A tyrosine in a loop, next to a helical stretch rich in aspartates, was the landmark of this site on a barstar family protein from Nocardia. The binder was a 71-residue helical minibinder.

Target: MPESVPLARFLTRPGHTETDEPVAAKVNANAGAEVEGAPSRTGEPVLGAVTADAAEFSGVRYQAPSGYQVRELRGDRMRTVAGLFDEFAAALQFPYYFGANKDAFDDCLRDLDDFLGPAPGYVVVIRDADQVLAETPDERQWLGAALRECARFWSGQDVAFRVVLQGNPEGLPAVAVVL

Starting design: SKFEEIIEKIEEVIRDFEDRLRELLEELRDVLEDDDDDSEKKIEKIKDKIEFAIHRAAFKLEKLFNELEAL

A model of the two together, with the target as the first chain:
Amino acid sequence: MPESVPLARFLTRPGHTETDEPVAAKVNANAGAEVEGAPSRTGEPVLGAVTADAAEFSGVRYQAPSGYQVRELRGDRMRTVAGLFDEFAAALQFPYYFGANKDAFDDCLRDLDDFLGPAPGYVVVIRDADQVLAETPDERQWLGAALRECARFWSGQDVAFRVVLQGNPEGLPAVAVVL
Amino acid sequence: SKFEEIIEKIEEVIRDFEDRLRELLEELRDVLEDDDDDSEKKIEKIKDKIEFAIHRAAFKLEKLFNELEAL
Repeated sequence: MPESVPLARFLTRPGHTETDEPVAAKVNANAGAEVEGAPSRTGEPVLGAVTADAAEFSGVRYQAPSGYQVRELRGDRMRTVAGLFDEFAAALQFPYYFGANKDAFDDCLRDLDDFLGPAPGYVVVIRDADQVLAETPDERQWLGAALRECARFWSGQDVAFRVVLQGNPEGLPAVAVVL
Repeated sequence: SKFEEIIEKIEEVIRDFEDRLRELLEELRDVLEDDDDDSEKKIEKIKDKIEFAIHRAAFKLEKLFNELEAL
């Protein structure tokens, strides 16, 4: 039986908080992301799937640890890659120079401290996640990889990056999260 | 110190930009040497990537210089 993770635990970084200055490791990101569906190389979970109706899911944004930046995205606006870029750009405040392409998307996900301010964690909450890339489901593999590489970058900065999905879309492997 | 932290961030932005630009210029050089049927489209995409990299670096540097002035 697969194990589930409580939401509060999913949102926190595994590791020690006993030191005031965590070791900032500059990880060489040139190693390819060859394993689909796996957590980042540091073992931190990235995508979490929640079975909840709209009312229950509305509470998720309030469960993040103190200081986290939480942004809610609407899956029904993200049925295509173009819609996904628009919704991410609006919710995460991507700058005017965002070219709606995958390379720019990856870079802007690594610049969240510039757009949203420095934070110990960033949480992307996606409502109606079964709608995400529903018109182009082959692209879900790309999205999952992009989000995991983003989380890997932030983990190297000692910053949490998490994605909470309302639903469990095929092609976006996620750990099961309970409220 | 806060001053030294900002300087280190500025240096990192410059290094990251130089690395990205070098990569894109190498890609551009390869496209120009191949000169195949779709070279014009490839060149335009690379120019767009260079423009994005320039704007991104400029955005980050502006913020860091503003932080430096606030000290």

All structures and effects on binding described here were predicted by computation, not measured in a laboratory.

That tyrosine was the target's Y97. In the starting model, F52, H55, R56 and F59 on the binder's second helix lay against it. R56 and K60 formed salt bridges among the target's D107, D111 and D114, while K63 touched D114. Binder residues K49 and R20, the latter on the first helix, paired with the target's D103.

Below, swaps always refer to the binder. Each variant was built on and compared with the working design, the best so far.

## Variant 1: positions 52 and 59

F52R with F59L ranked lower in predicted binding. F52 had rested on the target's Y97, A104, D107 and C108, and F59 on Y97 and F115. Losing both rings may have weakened the hold on Y97, but the variant could not be placed reliably, so its contacts were unknown.

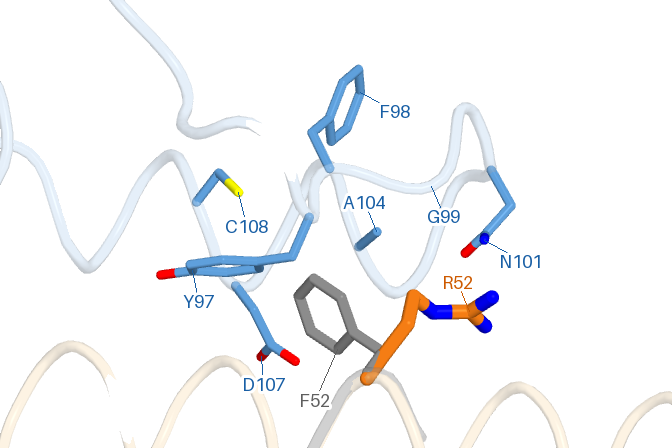
F52R overlaid on the earlier pose near target Y97, A104 and D107, with the old side chain gray, the new one orange and target residues blue. Here and below, any dashes link polar atoms that lie close in one sampled model; the discussion ignores those that don't recur across predictions.

## Variant 2: positions 52 and 56

Combining F52I and R56N brought a large predicted loss. No dependable pose emerged. Isoleucine lacks a flat ring, and short, neutral asparagine could not reproduce R56's salt bridges to the target's D107 and D111; either change might have been responsible.

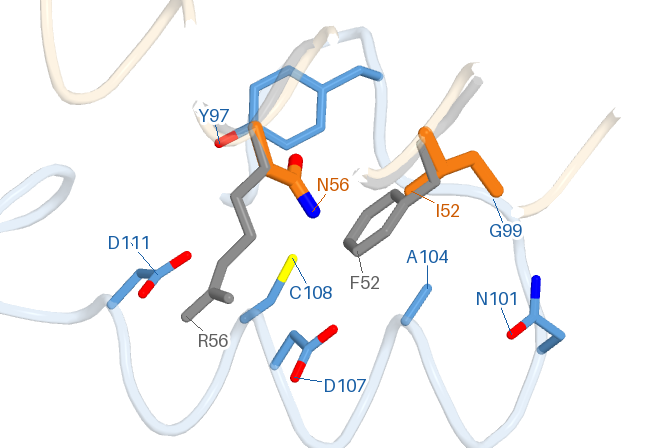
F52I and R56N on the earlier pose, beside target Y97, D107 and D111.

## Variant 3: positions 12, 55 and 60

E12D, H55F and K60R together were computed to be unfavorable. Position 12, on the first helix, had no stable target contact before or after. F55 still lay against the target's Y97, and R60 still bridged D111 and D114, so the contacts left the decline unexplained.

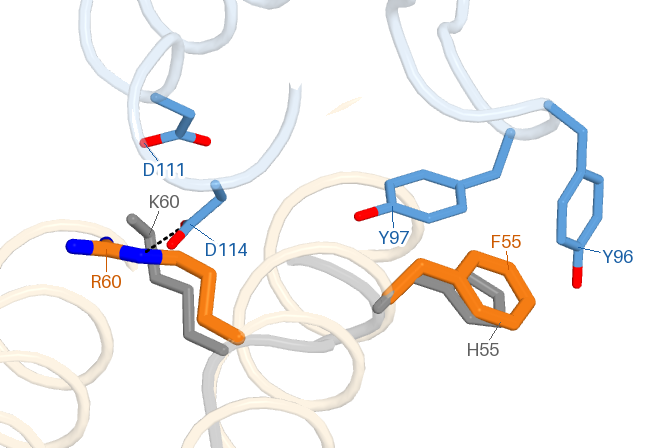
K60R and H55F with target Y96, Y97, D111 and D114.

## Variant 4: positions 52, 55 and 56

The trio F52W, H55Y and R56M was predicted to be very damaging. The binder's placement became uncertain. Larger rings may have crowded the target's Y97, and methionine removed the charge that had paired with D107 and D111.

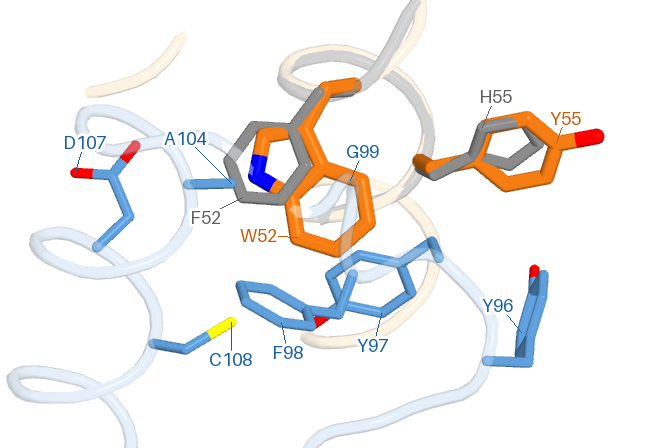
F52W and H55Y superposed on the earlier pose near target Y96, Y97 and A104.

## Variant 5: positions 12, 52 and 60

With E12D, F52Y and K60E, the predicted ranking fell steeply. K60 had bridged the target's D111 and D114, where a glutamate would be expected to meet repulsion. Without a reliable pose or separate swaps, that explanation remained an inference.

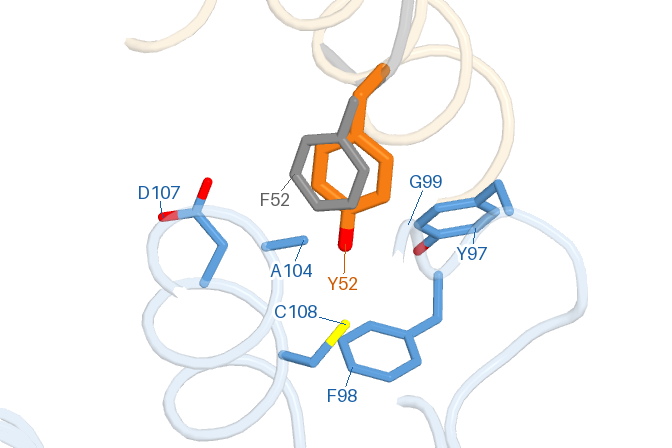
F52Y set onto the earlier pose among target Y97, A104 and D107.

## Variant 6: positions 56 and 59

R56K with F59W produced a large predicted gain. K56 preserved the arginine's packing and its salt bridges to the target's D107 and D111. W59 kept Y97 and F115 and also reached P95, Y96 and D114, although R20 lost its bridge to D103 and F52 its contact with C108.

The broader indole ring plausibly covered the loop better, though its share could not be separated from the lysine's. This variant became the working design.

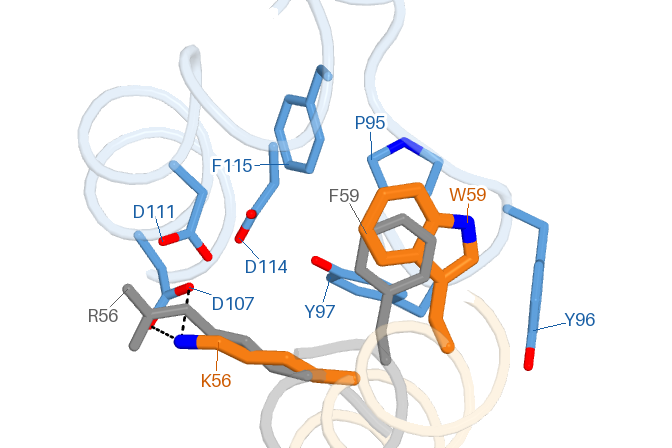
F59W and R56K against target P95, Y96, Y97, D107, D111 and F115.

## Variant 7: positions 24, 41 and 52

L24N, K41E and F52Y were jointly predicted to be helpful. Positions 24 and 41 made no lasting target contact in either form. Y52 retained the packing on the target's Y97, A104 and D107 and added a hydrogen bond to D107. R20 gained a salt bridge to that aspartate, while K56 kept its bridge but stopped packing against it.

A hydroxyl suits a ring lying beside a carboxylate, which may explain the gain. It also suggested that variant 5 had suffered from its other swaps or its different background. All three swaps entered the working design.

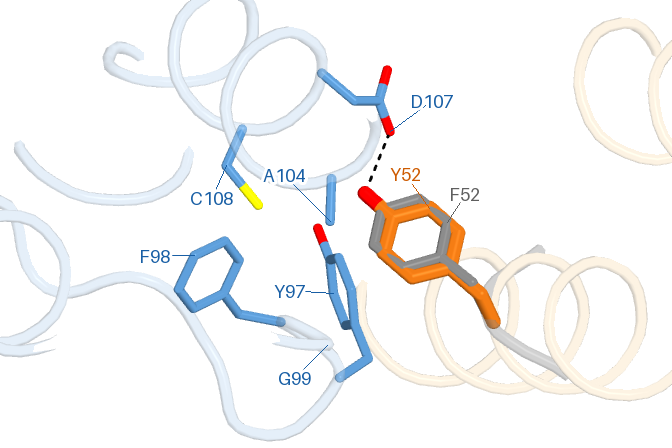
F52Y beside target Y97, A104 and D107.

## Variant 8: positions 56 and 63

K56F plus K63I ranked far lower in the predictions. K56 had bridged the target's D107 and D111, and K63 had bridged D114. Hydrophobic side chains could not replace those charge pairs, a likely reason that no convincing pose was found.

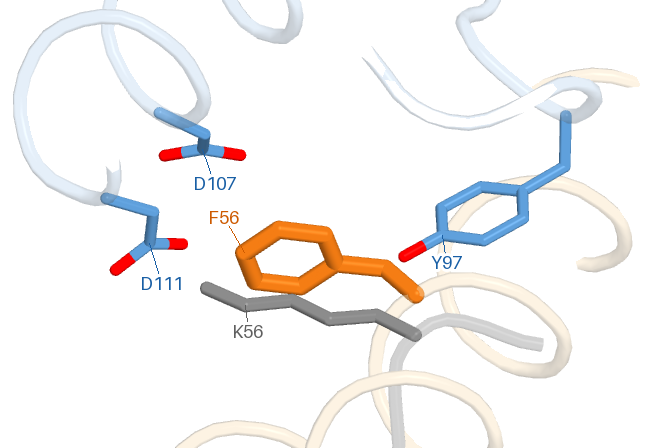
K56F with target Y97, D107 and D111.

## Variant 9: positions 52 and 60

Y52F and K60R were computed to be strongly unfavorable as a pair. F52 kept its packing but lost the hydrogen bond to the target's D107. R60 bridged D114 but not D111, and K63 no longer packed against D114. Two conservative swaps thus appeared to loosen the grip along the acidic helix.

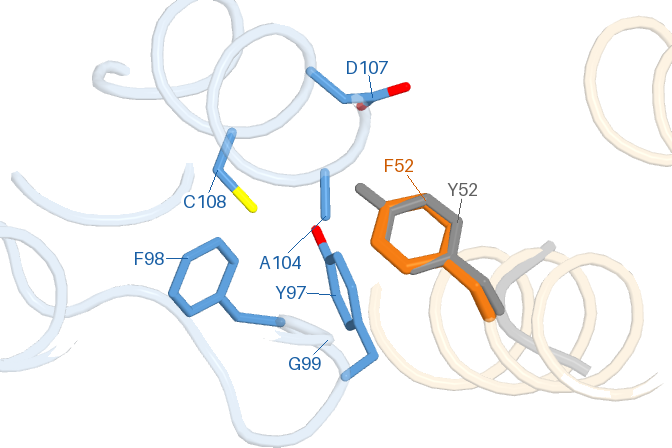
Y52F near target Y97, A104 and D107.

## Variant 10: positions 52, 59 and 62

A predicted loss followed Y52F, W59F and E62D. The hydrogen bond to the target's D107 disappeared again, and F59 held P95, Y97 and F115 but gave up Y96 and D114. Position 62 had no persistent target contact either way, making the aromatic swaps the likelier causes.

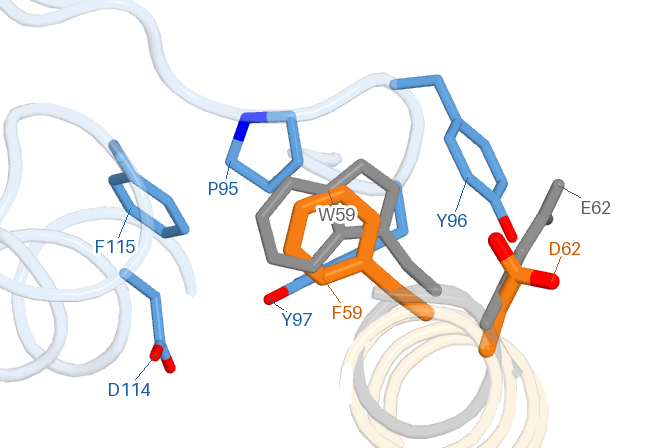
W59F and E62D, shown with target P95, Y96, Y97, D114 and F115.

## Variant 11: positions 52, 55 and 63

Y52R, H55F and K63R were predicted to be highly harmful. R52 bridged the target's D107 and touched D103 and A104, but left Y97. F55 lay on Y97, whereas H55 had lain on Y96, and R63 lost hold of D114.

The bridges from R20 and K56 to D107, and from K60 to D111, also vanished. The new arginine at 52 may have competed with existing partners for D107.

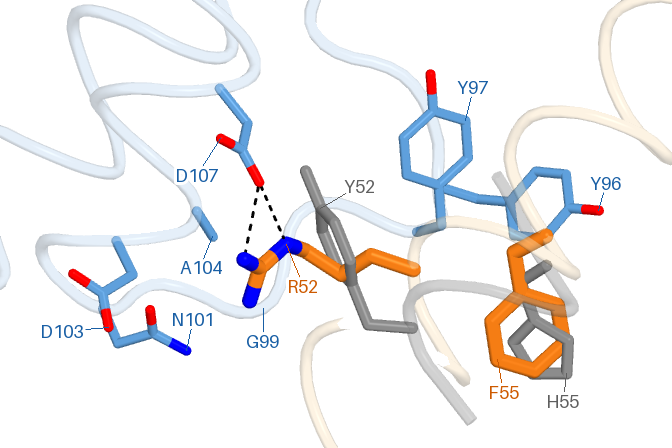
Y52R and H55F among target Y96, Y97, D103, A104 and D107.

## Variant 12: positions 24, 56 and 59

For N24A, K56F and W59F, the predicted loss was large. The modelled pose was unreliable. N24 had made no regular target contact, so suspicion fell on removing K56's charge beside the target's D107 and D111 and shrinking the ring that covered the loop.

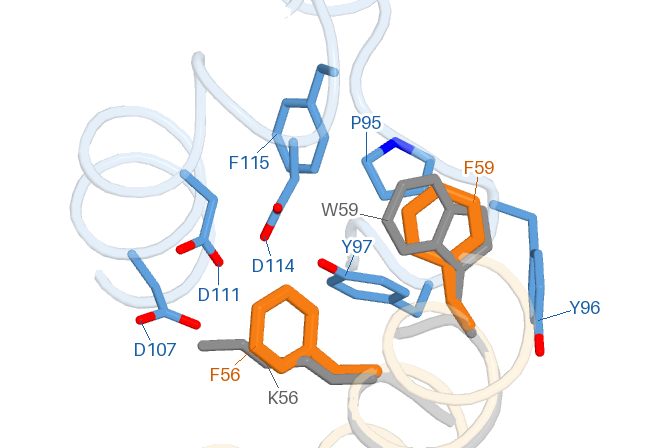
W59F and K56F overlaid on the earlier pose near target Y96, Y97, D107 and D111.

## Variant 13: positions 20 and 56

R20N with K56W was predicted to be severely damaging. Both original residues had bridged the target's D107, and K56 had also bridged D111. Neutral replacements probably left these carboxylates short of partners, though there was no trustworthy pose to check.

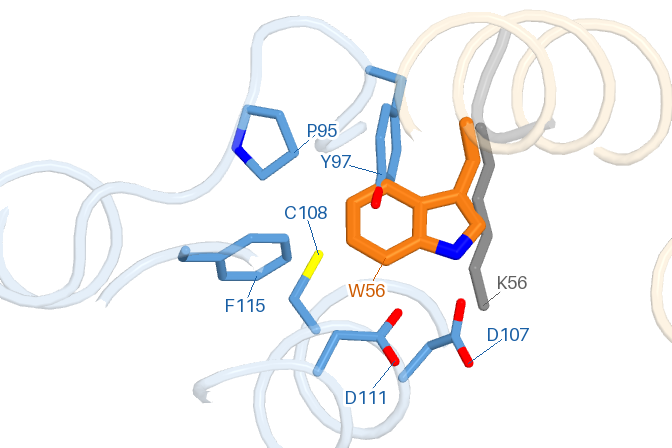
K56W placed on the earlier pose beside target Y97, D107 and D111.

## Variant 14: positions 20 and 63

R20Y and K63E sent the predicted ranking sharply lower. The complex could not be modelled with confidence. Tyrosine removed the charge facing the target's D107, and glutamate put a like charge where K63 had paired with D114, so both were plausible causes.

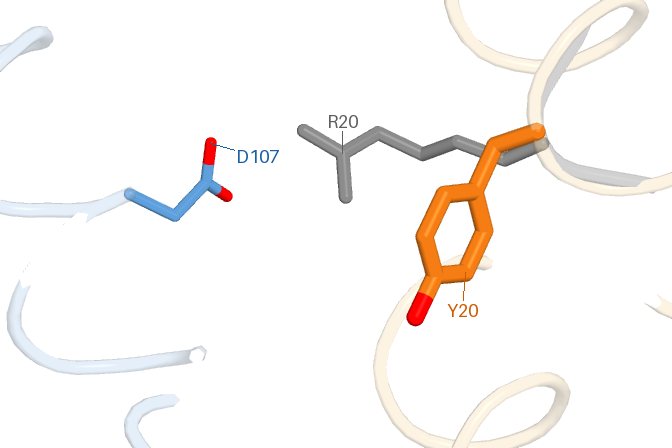
R20Y on the earlier pose, with target D107.

## Variant 15: positions 56 and 59

Reverting through K56R and W59F was computed to be unfavorable. R56 bridged the target's D111 but only packed against D107, and F59's reach shrank to Y97 and F115. H55 gained a hydrogen bond to Y96, while K63 lost its bridge to D114. The result agreed with variant 6, again without separating the two swaps.

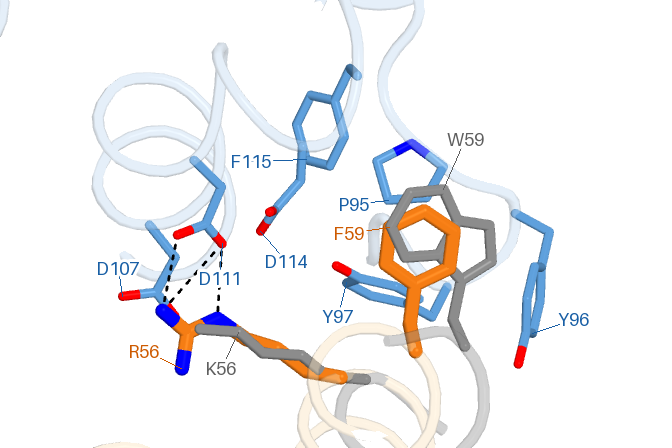
W59F and K56R with target Y96, Y97, D107, D111 and F115.

## What the predictions favored

Variant 7 was the best overall, carrying L24N, K41E, F52Y, R56K and F59W. It ranked far above the start in predicted binding, with a confidently modelled interface.

Final design: SKFEEIIEKIEEVIRDFEDRLRENLEELRDVLEDDDDDSEEKIEKIKDKIEYAIHKAAWKLEKLFNELEAL

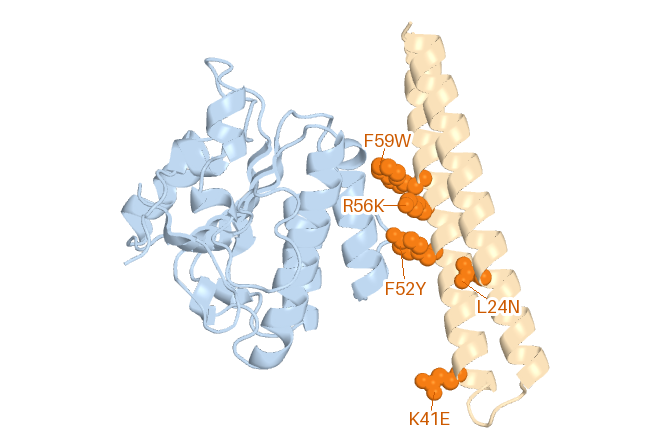
The whole final complex, with the target pale blue, the binder pale orange and side chains that differ from the start as orange spheres.

The predictions favored aromatic cover for the target's loop. At binder position 59 this meant tryptophan, spanning P95, Y96, Y97, D114 and F115. At 52 it meant tyrosine, which lay on Y97 and A104 and hydrogen-bonded to D107. H55 rested against Y96.

Along the acidic helix they favored positive charge: R20 for the target's D107, K56 for D107 and D111, K60 for D111 and D114, and K63 for D114. Every variant that neutralized or reversed one of these charges ranked far lower, and those introducing arginine at 56, 60 or 63 also fell.

Because swaps always came in groups, these preferences were inferences. On that evidence, the changes to avoid were a nonaromatic residue at 52, a smaller side chain at 59, acidic residues at 60 or 63 and, above all, loss of the positive charge at 56.